Biochemist: How does an antibody grip a surface crowded with carboxylates, which are costly to strip of water, and interspersed with hydrophobic side chains? That is the problem at this site on a PadR family transcriptional regulator from Saliphagus.

The target: MADLTGFQRDLLFVLSGMGTPSGSELMSEVEQSQDRPVLHGRLYSNLDELVEAGYIEKGELDGRTNYYALTDEGYEKLRARHEWEQEHLEARPAADAE

The starting Fv: VH: QVQLQESGPGLVAPSQSLSITCTVSGFSLTENHVNWVRQPPGKGLEWLGMIRFNGRTAYNSALKSRLSISKDNSKSQVFLKMNSLHTDDTARYYCARRFPMALAYWGQGTTLTVSS VL: DIVLTQSPASLSASVGETVTITCRASGNIINILAWYQQKQGKSPQLLVYYASNLADGVPSRFSGSGSGTQYSLKINSLQPEDFGSYYCQHSSSKSVTFGGGTKLEIK

Computed backbone of the complex, before any changes:
Amino acid sequence: MADLTGFQRDLLFVLSGMGTPSGSELMSEVEQSQDRPVLHGRLYSNLDELVEAGYIEKGELDGRTNYYALTDEGYEKLRARHEWEQEHLEARPAADAE
Amino acid sequence: QVQLQESGPGLVAPSQSLSITCTVSGFSLTENHVNWVRQPPGKGLEWLGMIRFNGRTAYNSALKSRLSISKDNSKSQVFLKMNSLHTDDTARYYCARRFPMALAYWGQGTTLTVSS
Amino acid sequence: DIVLTQSPASLSASVGETVTITCRASGNIINILAWYQQKQGKSPQLLVYYASNLADGVPSRFSGSGSGTQYSLKINSLQPEDFGSYYCQHSSSKSVTFGGGTKLEIK
């Protein structure tokens, strides 16, 4: 549950459904998911932080394009967050148990 | 035109050290990860380690104490060093360019025989 | 570390048959699974990455599938050039693991 920003967590969740996109493909999907534009500088600086943390793998797809892929460690971050969210939602008092 | 080519000593005595060079072309070592894999005669593939685009390494935990991977970006060369050789280290040694979580481009491999 | 168990270890089939090779992981590998073909005396060649994506130049008679801990490589309508050994592979950020291999022989 960690030290990720909300935007970084969103990047990991979007990436988890995409396999091995390019940065531009990931950017498009994030913009669709959030229904708002995303600045290039914001995207790539946050991707680089996630690469340094070991949650995303970055490499060269071809001479012009990098790929990004969720790591096992990145997935475990998401799974831990999801379980934490479920625990809190399930702890919600039943409004109409009667 | 991605190419990788391994070159090594061929025959080495037990307890000595191995040094293999992977020379690459068609891609930059500052943008790509390179992995080392070996295959004993008639057996399966065993990952040895990798060096990432930024120079950070990772190793097979069973072999880590004996392995060292380094590179020279300007010469397009990656180096595998393995100490304290046994006859069980007899294998074909490959270098490969990492592709999204896989290994898409492999060298032809070089055979190492460890024999007294 | 993840352990990959391939089955069968060997398989005999005729040209034109369809075969399936399986790979079981010791834990959830979230589709981070590749398949390789290795012909006798040659380097491995990537067939499939990320469980189901065909690598460039791989014939469409090859397909990968699966999720979680269970993955398969299917080869439709075997051709003479398809005989050889097949390996599955998983990567984490810090390691790479191969399955034990499946030798596909002509019947």

Structural biologist: Every structure and outcome here is computed rather than measured. Binder residues carry HC or LC, for heavy or light chain, and are numbered sequentially; unprefixed residues are the target's. Initially, the HC loops lie mainly along the strand from Glu57 to Leu61, while the LC meets the helix bearing Asp72 and Tyr75.

Biochemist: What do HC p.Phe99Val and LC p.Ile30Thr do together?

Structural biologist: Predicted binding is weaker than for the parent, meaning the best design so far. HC Phe99 in CDR-H3 rests against Leu61, and LC Ile30 in CDR-L1 against Tyr75. Smaller side chains may cover these poorly, but the variant cannot be placed reliably.

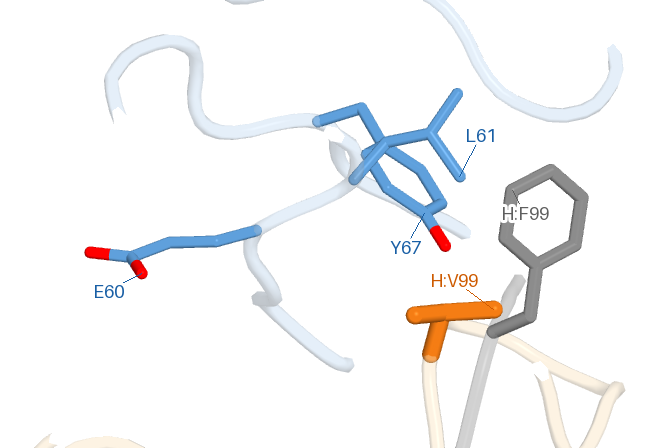
HC p.Phe99Val near Glu60, Leu61 and Tyr67, with the old side chain gray, the new one orange and target residues blue. Here and below, any dashes link polar atoms that lie close in one sampled model; only those that persist from model to model count as bonds in the text.

Biochemist: And HC p.Glu31Met, in CDR-H1?

Structural biologist: Computed binding is about level, so the parent stays. Either residue lies against Glu60 and hydrogen-bonds to it backbone to backbone, which probably makes the side chain secondary.

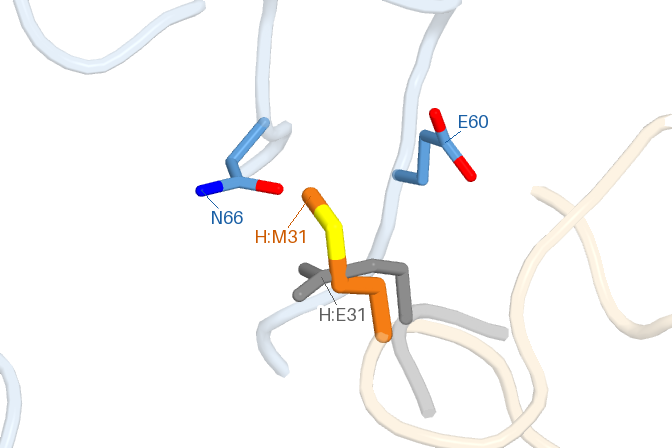
HC p.Glu31Met beside Glu60 and Asn66.

Biochemist: What about HC p.Pro100Val with LC p.Ser91Gln?

Structural biologist: The pair is expected to hurt. HC Pro100 sits against Thr20 and Tyr67, while LC Ser91 in CDR-L3 grazes Asp72. With no dependable model of the variant complex, the cause is unclear.

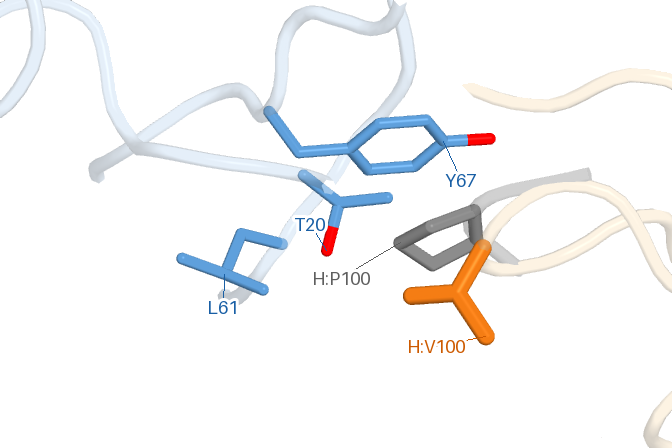
HC p.Pro100Val with Thr20, Leu61 and Tyr67.

Biochemist: How does HC p.Phe99Leu fare?

Structural biologist: Computed binding goes down sharply. The ring that meets Leu61 is gone, and the binding mode becomes uncertain. Leucine is hydrophobic too, so ring size or flatness may matter.

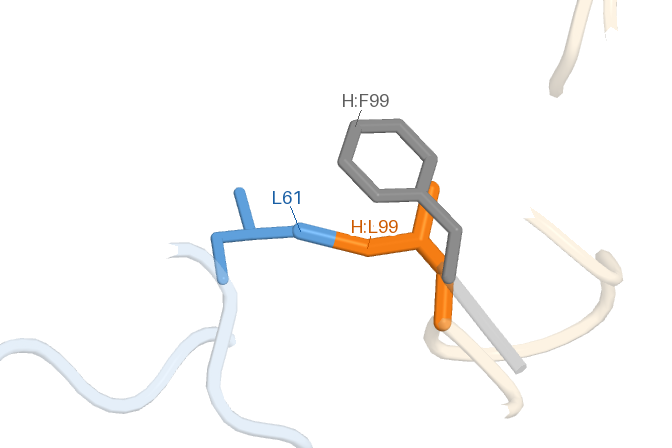
HC p.Phe99Leu next to Leu61.

Biochemist: And LC p.Tyr50Phe, in CDR-L2?

Structural biologist: Predicted binding hardly moves, and the tyrosine stays. Both rings contact Gly19 and Thr20, suggesting the hydroxyl adds little.

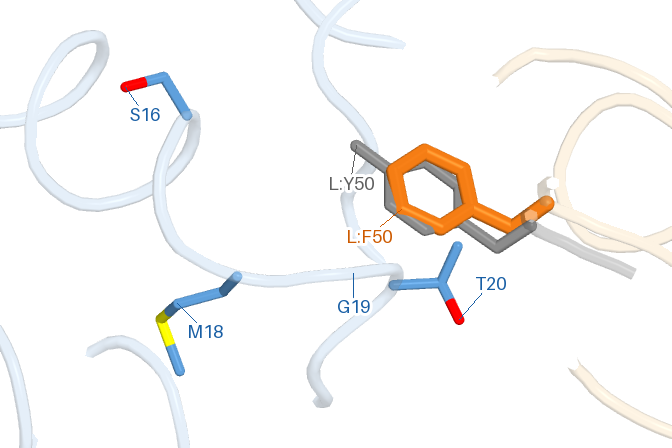
LC p.Tyr50Phe near Gly19 and Thr20.

Biochemist: What happens with HC p.Arg56Asn, in CDR-H2?

Structural biologist: It is expected to make little difference, and is not kept. The salt bridge to Glu52 disappears without replacement, as does the backbone bond from HC Glu31 to Glu60. Neither seems essential here.

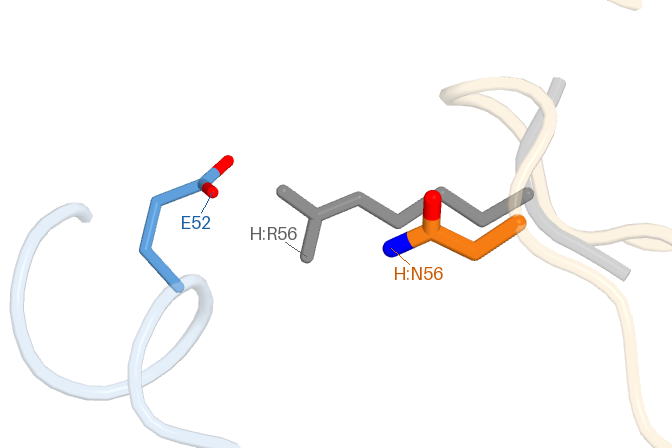
HC p.Arg56Asn with Glu52.

Biochemist: And HC p.Phe53Trp, in the same loop?

Structural biologist: Computed binding is much the same, so the parent stands. A glancing contact moves from Lys58 to Val51 and Glu52. Gains and losses elsewhere may cancel: HC Phe99 reaches Tyr67, for example, while HC Pro100 leaves Thr20.

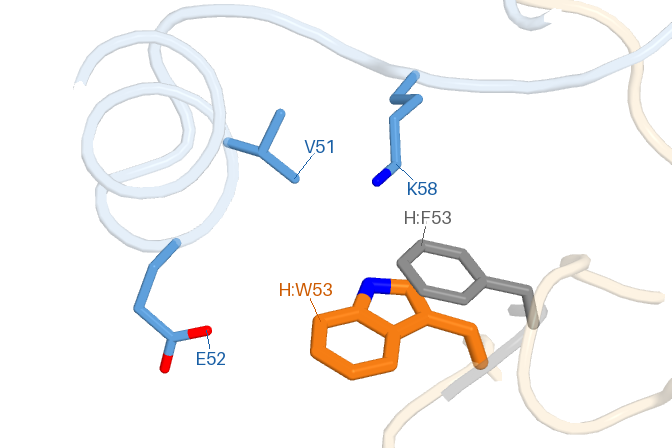
HC p.Phe53Trp near Val51, Glu52 and Lys58.

Biochemist: What does LC p.Ile30Leu do?

Structural biologist: Predicted binding is weaker. Isoleucine leans on Tyr75, whereas its isomer yields no trustworthy placement. Their hydrophobicity is similar, so shape probably matters against this helix.

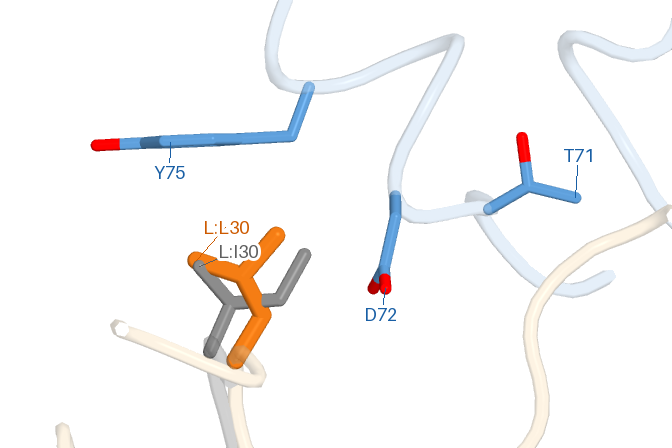
LC p.Ile30Leu beside Thr71, Asp72 and Tyr75.

Biochemist: How about HC p.Phe53Tyr with LC p.Ile30Tyr?

Structural biologist: Computed binding goes up, and this variant becomes the parent. LC Tyr30 keeps the Tyr75 contact, extends over Asp72 and Glu76, and hydrogen-bonds to Glu76 and Arg79. A ring tipped with a hydroxyl plausibly suits that partly aromatic, partly charged surface. HC Tyr53 only brushes Val51 and Lys58, though neither substitution can be credited separately.

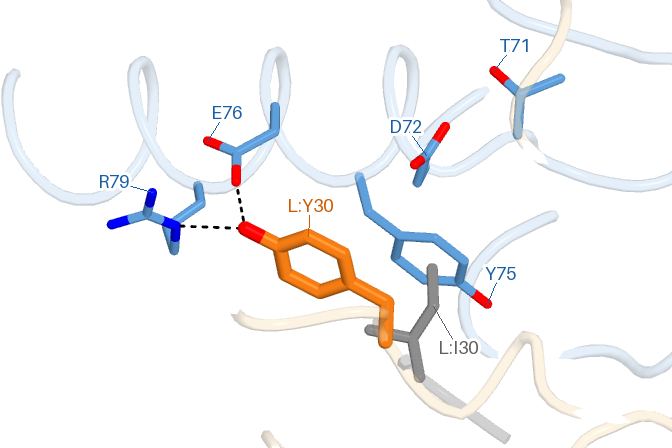
LC p.Ile30Tyr with Asp72, Tyr75, Glu76 and Arg79.

Biochemist: And HC p.Glu31Ala with LC p.Lys94Asp?

Structural biologist: Together they are expected to help, and both carry forward. HC Ala31 preserves the Glu60 contacts and may ease repulsion, although methionine also removes that charge without benefit. In CDR-L3, LC Asp94 replaces a lysine that skims Glu73, bringing like charges together. The contacts do not explain the gain.

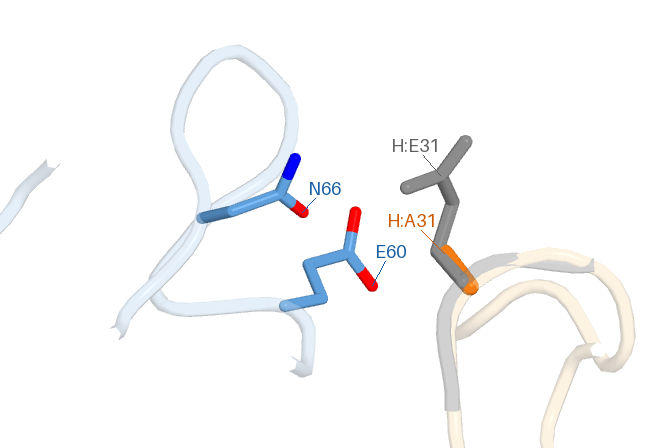
HC p.Glu31Ala beside Glu60 and Asn66.

Biochemist: What comes of HC p.Asn32Ile with LC p.Tyr50Trp?

Structural biologist: Predicted binding is much weaker. HC Ile32 cannot make asparagine's hydrogen bond to Glu60, while LC Trp50 spreads beyond Thr20 onto Ala69 and Tyr75. The lost polar partner, the added bulk or both could be responsible.

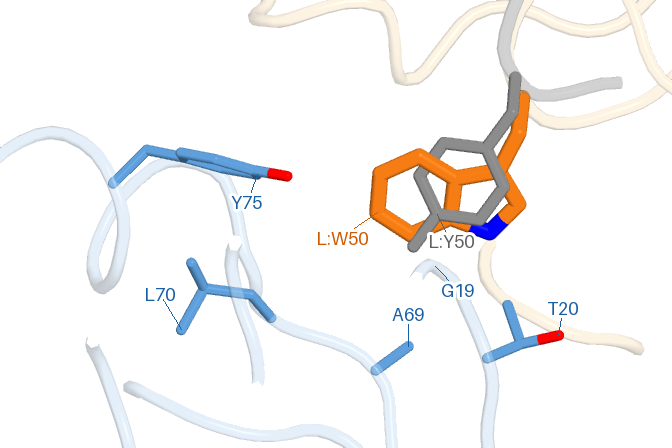
LC p.Tyr50Trp near Thr20, Ala69 and Tyr75.

Biochemist: And HC p.Arg56Gly with HC p.Arg97Gly?

Structural biologist: Computed binding goes down. HC Arg56's salt bridge to Glu52 and HC Arg97's hydrogen bond to the Glu60 backbone vanish, and CDR-H1 loses its original bonds along the strand. Glycines may loosen the loops, besides removing positive charge opposite an acidic surface.

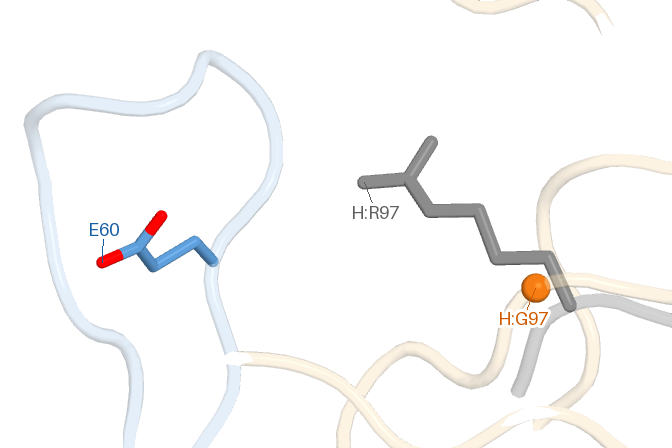
HC p.Arg97Gly with Glu60.

Biochemist: What about HC p.Pro100Leu?

Structural biologist: Predicted binding is stronger, making this the parent. Leucine retains the Thr20 and Tyr67 contacts and adds a backbone hydrogen bond to Tyr67, while HC Phe99 gains packing against Leu61 and Tyr67. Replacing proline frees a backbone NH, but valine offers that too, so leucine's shape may also count. The valine variant's accompanying substitution leaves this open.

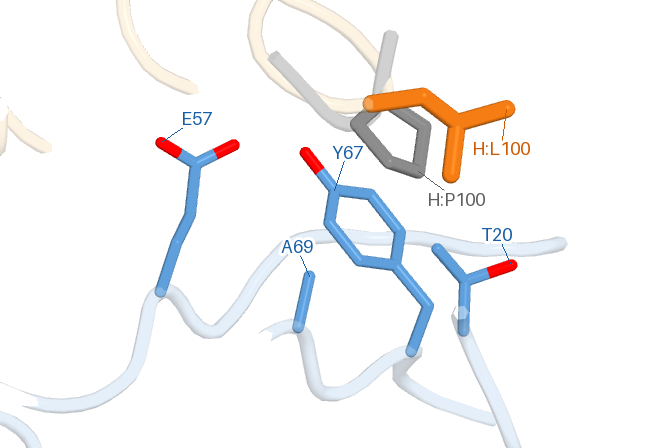
HC p.Pro100Leu among Thr20, Glu57, Tyr67 and Ala69.

Biochemist: How do HC p.Phe99Leu and LC p.Tyr30Ile fare?

Structural biologist: They are expected to hurt. HC Leu99 still reaches Leu61 and Tyr67, but LC Ile30 keeps only Tyr75, giving up the bonds to Glu76 and Arg79. Either could contribute, given the earlier result for HC Leu99 alone.

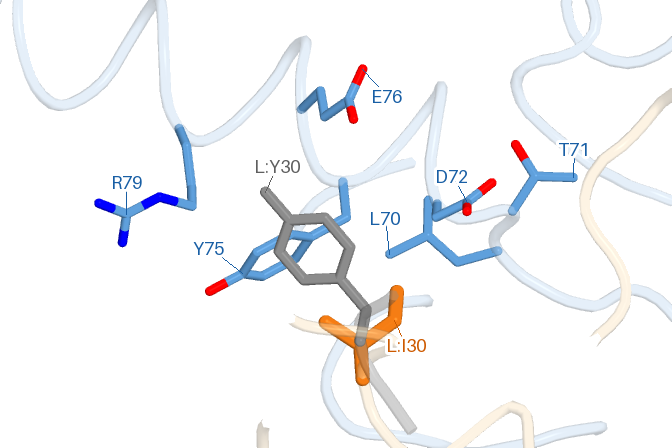
LC p.Tyr30Ile near Asp72, Tyr75, Glu76 and Arg79.

Biochemist: And HC p.Ser28Arg with HC p.Arg56Phe?

Structural biologist: Computed binding goes down steeply. In the parent, HC Ser28 in CDR-H1 just reaches Glu60, and HC Arg56 pairs with Glu52. That bridge appears dispensable with asparagine, so the new bulky groups may be at fault, but there is no credible variant structure to consult.

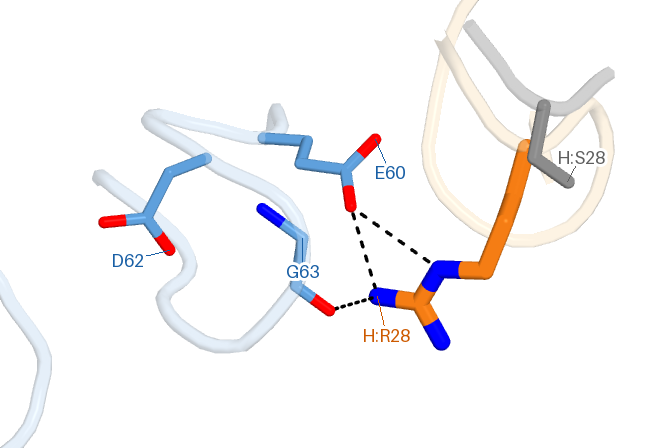
HC p.Ser28Arg with Glu60, Asp62 and Gly63.

Biochemist: What of HC p.Asn32Tyr with LC p.Tyr30Leu?

Structural biologist: Predicted binding is far weaker. The replaced side chains hydrogen-bond to Glu60 on the strand and to Glu76 and Arg79 on the helix. Both footholds may be disturbed, though the new arrangement is unresolved.

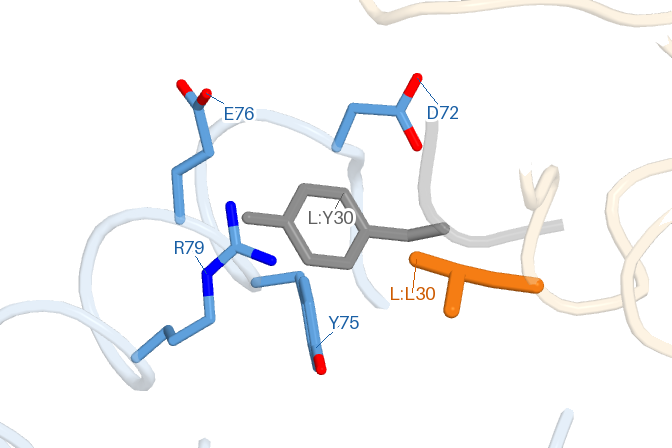
LC p.Tyr30Leu beside Asp72, Tyr75, Glu76 and Arg79.

Biochemist: And HC p.Asn54Val with LC p.Tyr30Phe?

Structural biologist: This is expected to hurt greatly. In CDR-H2, HC Val54 loses asparagine's hydrogen bond to Glu52. LC Phe30 still covers Asp72 and Tyr75 but no longer engages Glu76 or Arg79. Polar groups appear important, though their shares cannot be separated.

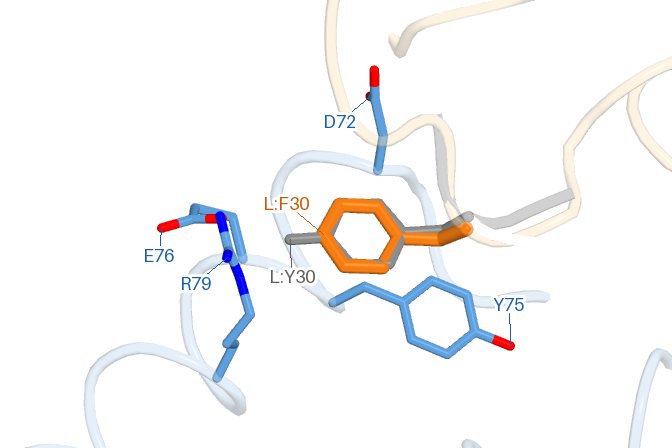
LC p.Tyr30Phe with Asp72, Tyr75, Glu76 and Arg79.

Biochemist: Which design comes out best overall?

Structural biologist: The one carrying HC p.Glu31Ala, HC p.Phe53Tyr, HC p.Pro100Leu, LC p.Ile30Tyr and LC p.Lys94Asp. Its predicted binding is far stronger than the starting design's, with moderate confidence in the interface.

Its sequence: VH: QVQLQESGPGLVAPSQSLSITCTVSGFSLTANHVNWVRQPPGKGLEWLGMIRYNGRTAYNSALKSRLSISKDNSKSQVFLKMNSLHTDDTARYYCARRFLMALAYWGQGTTLTVSS VL: DIVLTQSPASLSASVGETVTITCRASGNIYNILAWYQQKQGKSPQLLVYYASNLADGVPSRFSGSGSGTQYSLKINSLQPEDFGSYYCQHSSSDSVTFGGGTKLEIK

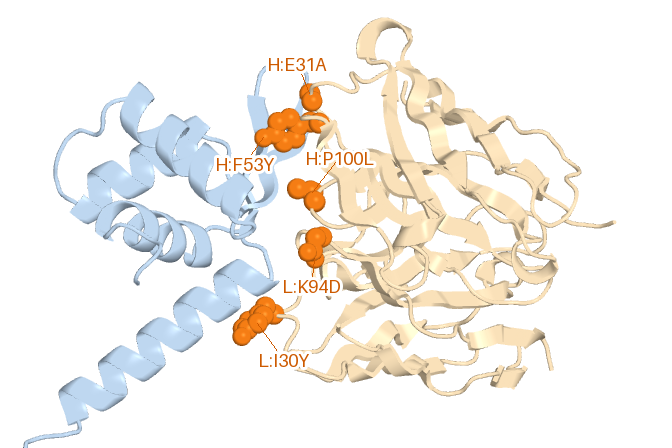
The whole final complex, with the target pale blue, the binder pale orange and side chains that differ from the start as orange spheres.

Biochemist: So what does this target want from a binder?

Structural biologist: The predictions favor hydrophobic CDR-H3 packing over Thr20, Leu61 and Tyr67, with phenylalanine at HC 99 and leucine at HC 100, each supported by a single substitution. They also favor hydrogen-bonding partners for the carboxylates: tyrosine at LC 30 for Glu76 and neighboring Arg79, and asparagines at HC 32 and HC 54 for Glu60 and Glu52, although that evidence comes from paired substitutions. HC Arg98 pairs with Glu57 and LC His90 with Asp72, but neither is varied.

HC 31 and HC 53 tolerate some change. The predictions argue against shrinking HC Phe99, turning both HC Arg56 and HC Arg97 into glycine, or trading those asparagines and LC Tyr30 for purely hydrophobic side chains.